Antibody Fv variants against a Streptomyces STAS domain-containing protein

Target sequence: MTVRTHLHGDRAVLSPRGEIDCASVPLLDQALNGLPTVTSSVTLDIAEVTFMDSAGLHFVERLHAFGHRRRILARTRNWGSQPSRLREVARRP

Starting Fv: VH: EVQLVQSGAEVKKPGSSVKVSCKASGGTFSIFSYSWVRQAPGQGLEWMGVIIPVFDKINYAQKFQGRVTITADESTSTAYMELSSLRSEDTAVYYCARGDLFNMGAKYWGQGTLVTVSS VL: NFMLTQPHSVSESPGKTVTISCTRSSGSIQGHFVQWYQQRPGSAPTTVIYENDERLSGVPDRFSGSIDSSSNSASLTISGLKTEDEADYYCQSGDYSLLLEVFGGGTKLTVL

The two are predicted to dock like this:
Amino acid sequence: MTVRTHLHGDRAVLSPRGEIDCASVPLLDQALNGLPTVTSSVTLDIAEVTFMDSAGLHFVERLHAFGHRRRILARTRNWGSQPSRLREVARRP
Amino acid sequence: EVQLVQSGAEVKKPGSSVKVSCKASGGTFSIFSYSWVRQAPGQGLEWMGVIIPVFDKINYAQKFQGRVTITADESTSTAYMELSSLRSEDTAVYYCARGDLFNMGAKYWGQGTLVTVSS
Amino acid sequence: NFMLTQPHSVSESPGKTVTISCTRSSGSIQGHFVQWYQQRPGSAPTTVIYENDERLSGVPDRFSGSIDSSSNSASLTISGLKTEDEADYYCQSGDYSLLLEVFGGGTKLTVL
């Protein structure tokens, strides 16, 4: 997995390519933590993401929770069939 | 292509229950939010509740707490809303809506299901 | 919880610009997304503005959404009004941590 970061003023776009899973989430955490302190919005563009498991989904949840607490508006765009092999966390309904 | 196709119109007697289905296509069913919104004749949109299947998170508007049950079946990509103890004021068009995970808003809407409660 | 307040109705002539306001009663409107829905008579709602300012596919660029944190409000602006824009418009905002969605009361737009 690779991550491209595009900066336009105080707006950031993170564009990962490939699979978002337990092994690759740290690369996304690094990209997020490396953003300029002036950043007011972050968009996670998953158009080139081919797979996402539960670790990836929890990263996206953390991104949105992190943005809310820091007054950074977080977006995730281009949801599709990327989490095509999600397995439910073992729990009963 | 995203579609939300709801079950057909229903006529119900007071005191009964209704269960409306919303079959979703496009993307992985479980990673979206599915909201239920109703509209009584001549009235505005009224939120009833939401389900987020991937996290098994559900919440209901306080007005409907105890009468509404929202469920999802991933194997059929279908969300359901069941409203019990029906009264004439529950006559409305019931919509399902789908949003991206975490937004808590709607991007796509079902066609609506008219539920008429009459004696 | 919070409320979203919209004007009951607005009207304007074809070719002109209208702005529909949506004011949040408590908590900051900034940091939570606002959607705008259009509903023509007899039809299901459709989303015209998603996540404050994103137009969905097929929505003309004369529709725009904005946030004003100083007035704690969102706005839908429609320029170059056409008779086909006559509809009810609803703002909506949510809170993921509360699993809550709140709708405005709706605004009837009349194009004279």
């Amino acid at each position: 997995m690779t991550v491209r970061t595009h900066l336009h003023g105080d707006r950031a776009v993170l564009s990962p390519r490939g699979e978002i899973d337990c092994a690759s989430v740290p690369l996304l955490d690094q990209a997020l933590n490396g953003l300029p302190t002036v950043t007011s919005s972050v968009t996670l563009d998953i158009a080139e993401v081919t797979f996402m498991d539960s670790a990836g989904l929890h990263f996206v949840e953390r991104l949105h929770a992190f943005g809310h607490r820091r007054r950074i508006l977080a977006r995730t765009r281009n949801w599709g069939s990327q989490p095509s092999r999600l397995r439910e966390v073992a729990r009963r309904p | 292509e995203v579609q939300l196709v709801q079950s057909g119109a229903e006529v119900k007697k007071p005191g009964s229950s209704v269960k409306v289905s919303c079959k979703a296509s496009g993307g992985t069913f479980s990673i979206f939010s599915y909201s239920w919104v109703r509209q009584a004749p001549g009235q505005g949109l009224e939120w009833m509740g939401v389900i987020i299947p991937v996290f098994d998170k559900i919440n209901y508007a306080q007005k409907f707490q105890g009468r509404v049950t929202i469920t999802a079946d991933e194997s059929t990509s279908t969300a359901y809303m069941e409203l019990s103890s029906l009264r004439s004021e529950d006559t409305a068009v019931y919509y399902c809506a789908r949003g991206d995970l975490f937004n808590m808003g709607a991007k796509y809407w079902g066609q609506g299901t008219l539920v008429t409660v009459s004696s | 919880n919070f409320m979203l307040t919209q004007p009951h109705s607005v009207s304007e002539s074809p070719g002109k610009t209208v702005t529909i306001s949506c004011t949040r009663s408590s908590g900051s409107i900034q940091g939570h997304f606002v959607q705008w829905y259009q509903q023509r008579p007899g039809s299901a709602p459709t989303t015209v503005i998603y996540e404050n300012d994103e137009r969905l596919s097929g929505v003309p660029d004369r529709f725009s959404g904005s946030i004003d944190s100083s007035s704690n409000s969102a706005s839908l602006t429609i320029s170059g009004l056409k008779t086909e824009d006559e509809a009810d418009y609803y703002c909506q905002s949510g809170d993921y941590s509360l699993l809550l969605e709140v709708f405005g009361g709706g605004t009837k737009l009349t194009v004279l």

The site on the STAS domain-containing protein combines a helix bearing V60, E61 and H64, a basic strand running from L73 to R77, and the aromatic side chain of W79. Binder residues are marked VH or VL, and unmarked residues belong to the target. Numbering is sequential along each chain and follows no antibody scheme.

All structures and effects here come from computational prediction, not measurement. Each step modifies the current lead, initially the starting Fv, and is compared with it.

Step 1. VL E51Y/E54Y replaces two CDR-L2 glutamates. VL E51 lies against R75, forming a salt bridge and a backbone hydrogen bond, while VL E54 pairs with R77. Following these substitutions, the target is predicted to be bound far worse than by the current lead. The variant cannot be placed reliably on the target. Losing negative charge opposite the arginines is a likely cause, though the two effects cannot be separated.

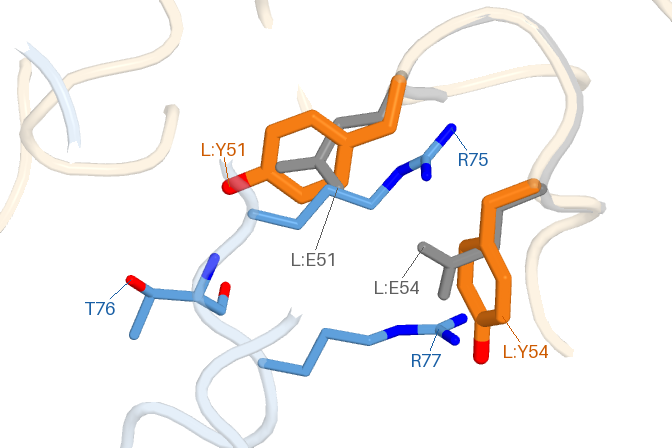
VL E51Y/E54Y laid onto the earlier pose, with old side chains gray, new ones orange, and target R75, T76 and R77 blue. Throughout, dashed lines are the polar contacts of just the one model drawn; the text goes by what most predictions agree on, which may be fewer bonds.

Step 2. VH F55Y/VL E51W adds a hydroxyl to a CDR-H2 ring resting on H58 and E61, and puts a bulky indole in place of the acid facing R75. Predicted engagement of the target falls sharply, and no dependable binding geometry emerges. As in step 1, VL E51 is lost, which suggests that its salt bridge matters, but VH F55Y may also contribute.

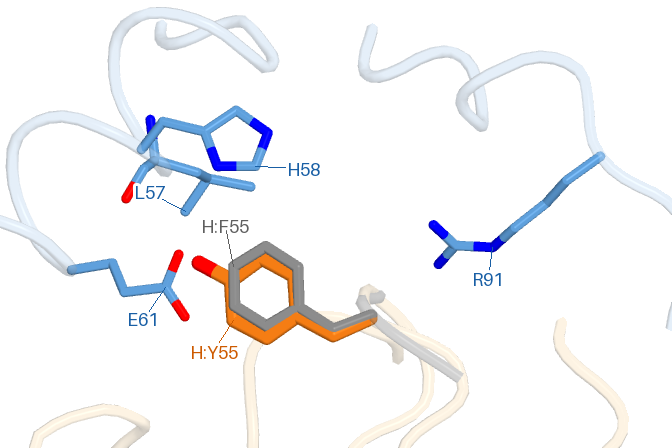
VH F55Y laid onto the earlier pose, near target L57, H58, E61 and R91.

Step 3. VH F102N/VL F33D makes two aromatic positions polar. VH F102, in CDR-H3, sits against V60, E61 and H64, and VL F33, in CDR-L1, covers L73, A74 and R75. Computationally, this variant binds much less favorably than the current lead. Its placement is uncertain. The smaller polar side chains probably bury less surface and are costly to remove from water.

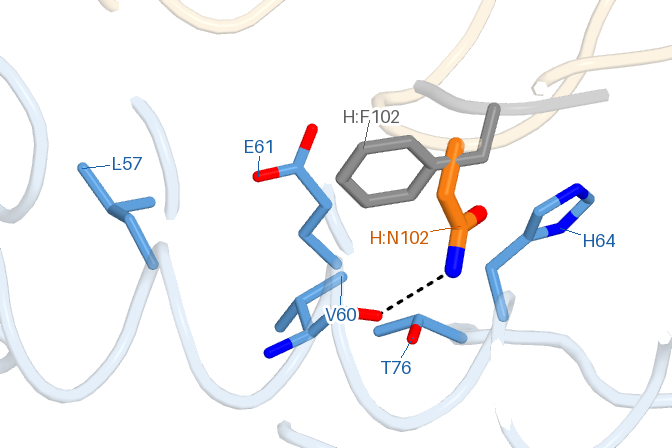
VH F102N with target L57, V60, E61, H64 and T76.

Step 4. VL D53S removes the other CDR-L2 carboxylate paired with R75. It would seem to leave predicted affinity far lower, and the modelled complex is too uncertain to assign contacts. Serine can form hydrogen bonds but carries no charge, so this single substitution points to a need for an acid here.

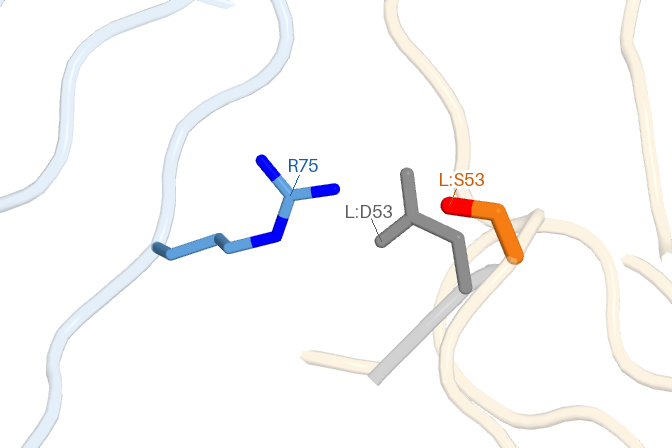
VL D53S beside target R75.

Step 5. VH F32H/D100E alters a CDR-H1 and a CDR-H3 residue that both lean on W79. For this pair, computed binding is steady, and neither substitution is kept. VH H32 makes no consistent contact and VH E100 only grazes W79, while VH T28 gains a hydrogen bond to the G80 backbone. That bond may offset the lost packing.

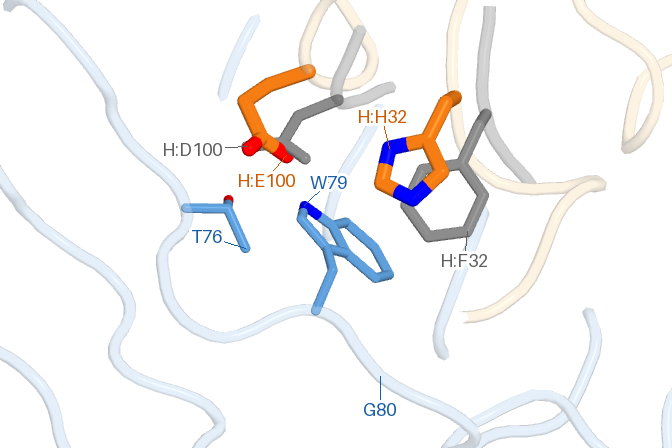
VH F32H/D100E with target T76, W79 and G80.

Step 6. VL E54D shortens the acid paired with R77 by one methylene. Following this substitution, the target is expected to be bound about as well as by the current lead, which stays in place. Aspartate still forms the salt bridge, presumably because the flexible arginine accommodates either length.

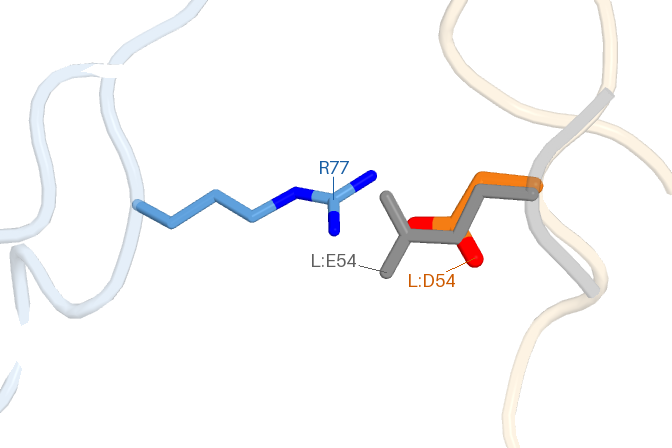
VL E54D beside target R77.

Step 7. VH S30G removes a CDR-H1 side chain that has no stable contact with the target. Modelled engagement persists essentially unchanged, and the substitution is not kept. Glycine makes no stable contact either. Elsewhere, the salt bridge from VL E54 to R77 disappears, suggesting that this particular pairing is dispensable.

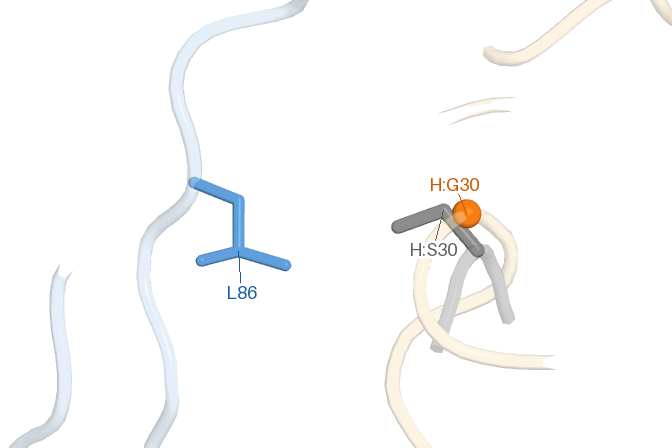
VH S30G with target L86.

Step 8. VH T28L/F102Y changes a threonine that brushes G80, S81 and P83, along with the ring lying on V60, E61 and H64. Computationally, the variant binds comparably to the current lead and does not replace it. VH L28 remains peripheral. VH Y102 now meets H64, R75 and T76 and hydrogen-bonds to the T76 backbone, perhaps an even trade of helix contacts for strand contacts.

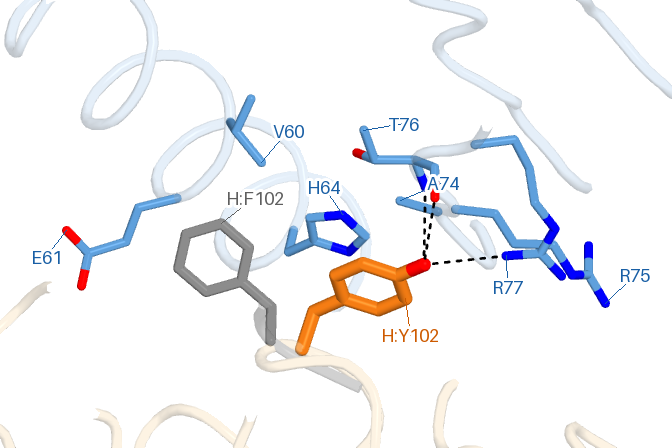
VH F102Y among target V60, E61, H64 and A74 to R77.

Step 9. VH S30Y/F102L enlarges the unengaged serine and swaps the ring on V60, E61 and H64 for a branched aliphatic group. The pair appears to leave predicted affinity higher, and the variant becomes the current lead. VH Y30 rests on R87 and hydrogen-bonds to its backbone, while VH L102 fits against V60 and H64. The pose shifts, bringing VH V54 onto L57 and moving the packing of VL Y96 from E61 to H64. The new R87 contact or a better fit along the helix could explain the gain, but neither substitution is tested alone.

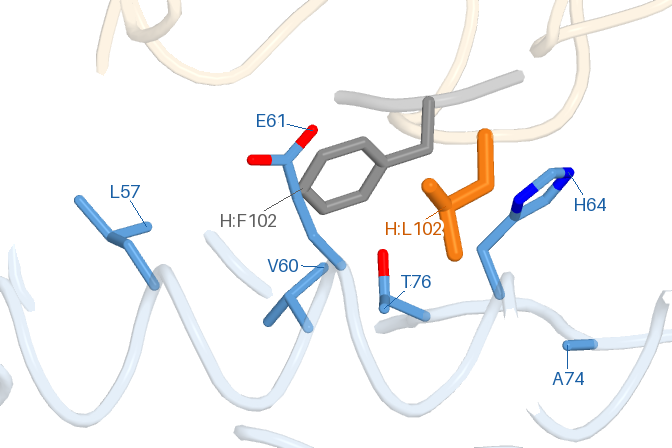
VH F102L with target L57, V60, E61, H64, A74 and T76.

Step 10. VH D100N neutralizes an aspartate that now only skims T76 and R77. For this substitution, predicted binding holds steady, so the aspartate stays. VH N100 lightly touches T76, and VH L102 picks up L63 and T76 without evident benefit. The charge on this short side chain seems to contribute little.

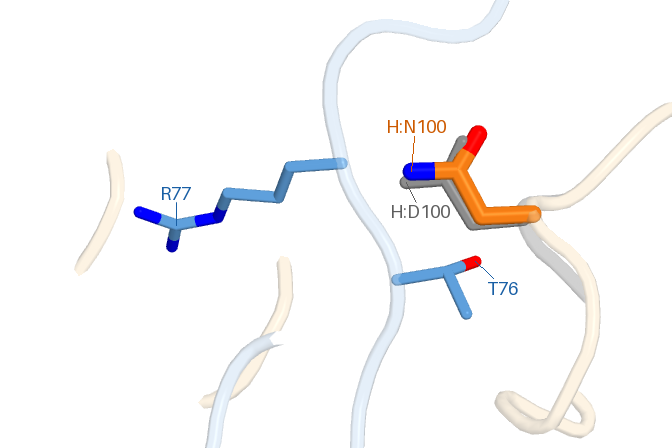
VH D100N with target T76 and R77.

Step 11. VH Y30N/VL G31F replaces the tyrosine engaging R87 and a CDR-L1 glycine in marginal contact with L73. Following these substitutions, the target is predicted to be bound better, and both enter the current lead. VH N30 has no lasting contact, VL F31 lies against R71 in a target loop, and VH L102 adds L63 and A74. An aromatic ring suits arginine's long side chain and flat, charged tip, so the new packing plausibly outweighs the loss at R87. Each substitution's share is unknown.

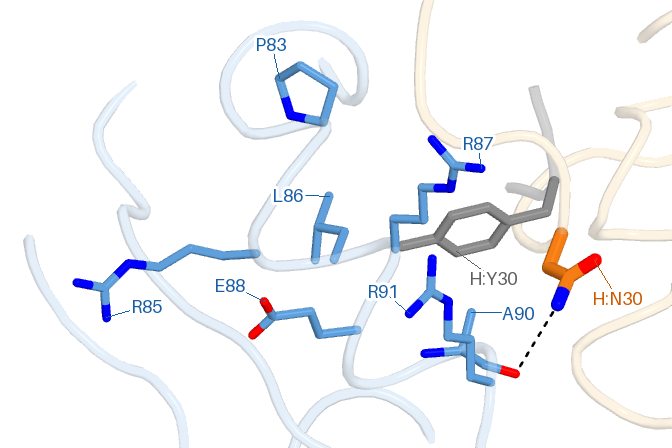
VH Y30N with the target segment around L86, R87 and A90.

Step 12. VH N30V/V54N changes the uninvolved asparagine and the CDR-H2 valine that sits on L57. Predicted engagement of the target wanes, and the current lead stands. VH V30 packs against R87, and VH N54 hydrogen-bonds to the same arginine instead of covering L57. These new contacts probably fail to repay the lost hydrophobic one.

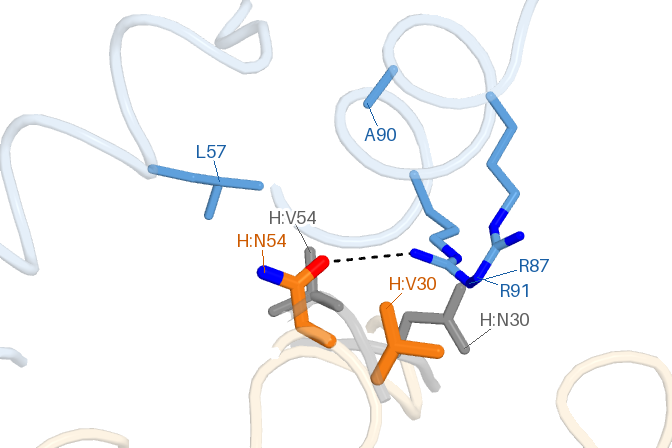
VH N30V/V54N with target L57, R87, A90 and R91.

Step 13. VL F31Y adds a hydroxyl to the ring on R71. Computationally, the variant binds much like the current lead, which keeps phenylalanine. Tyrosine preserves the R71 packing, suggesting that the ring supplies the contact and the hydroxyl adds little.

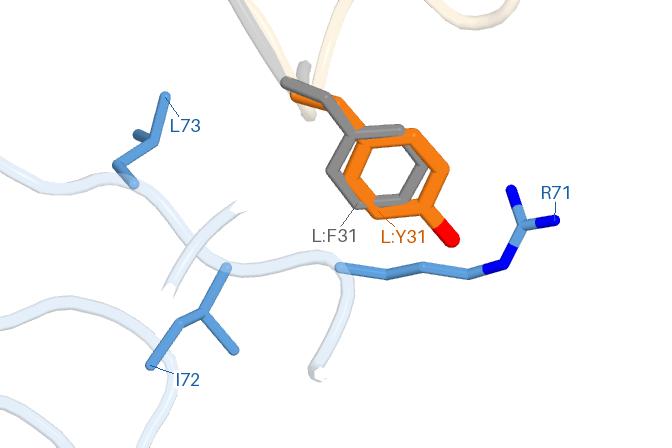
VL F31Y with target R71, I72 and L73.

Step 14. VH N30S/F32Y changes the unengaged asparagine and the CDR-H1 ring against W79. This seems to leave predicted affinity where it was, and neither substitution is carried forward. VH S30 just reaches V89, while VH Y32 retains W79 and hydrogen-bonds to the G80 backbone. VH L102 loses A74, so small gains and losses may cancel.

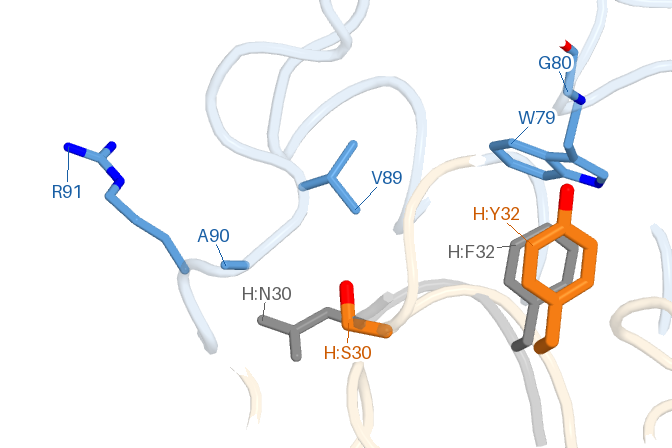
VH N30S/F32Y with target W79, G80 and V89 to R91.

Step 15. VH D100E lengthens an acid in glancing contact with T76 and W79. For this substitution, computed binding is higher, and the variant becomes the current lead. The contacts do not explain why: VH E100 only brushes T76, R77 and W79, VH L102 loses L63, and VH K107 comes close to the similarly charged R77. The same substitution brings no net gain in step 5, where both the background and the accompanying VH F32H may matter.

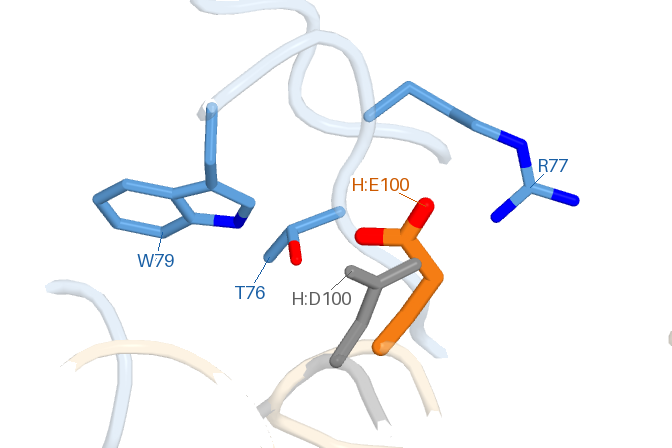
VH D100E with target T76, R77 and W79.

The best design overall comes from step 15. It carries VH S30N/D100E/F102L and VL G31F, has a confidently modelled interface, and is predicted to bind far better than the starting Fv.

Final Fv: VH: EVQLVQSGAEVKKPGSSVKVSCKASGGTFNIFSYSWVRQAPGQGLEWMGVIIPVFDKINYAQKFQGRVTITADESTSTAYMELSSLRSEDTAVYYCARGELLNMGAKYWGQGTLVTVSS VL: NFMLTQPHSVSESPGKTVTISCTRSSGSIQFHFVQWYQQRPGSAPTTVIYENDERLSGVPDRFSGSIDSSSNSASLTISGLKTEDEADYYCQSGDYSLLLEVFGGGTKLTVL

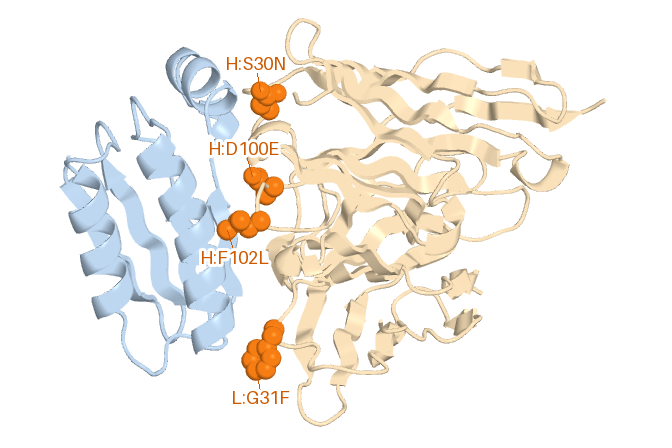
The final complex, with the target pale blue, the binder pale orange, and side chains that differ from the start as orange spheres.

The predictions favor an acidic CDR-L2 opposite the target's arginines. In the final model, VL E51 pairs with R75 and R77, VL D53 with R11, and VL E54 with R77. The evidence is most direct for VL D53, whereas VL position 54 accepts either acid.

Around those charges, the predictions favor nonpolar packing: aromatic VL F31 on R71 and VL F33 along the strand, VH L102 between helix and strand, and VH V54 and VH F55 on L57. VH I31, VH F32 and VH L101 gather around W79, while VH K57 and VL Y96 give E61 polar partners. Glutamate is preferred to aspartate at VH position 100 in the final background, and VH position 30 need not make contact. The changes to avoid are neutralizing VL D53 and, judging from paired substitutions, placing a bulky aromatic at VL position 51 or small polar residues at VH positions 54 and 102 or VL position 33.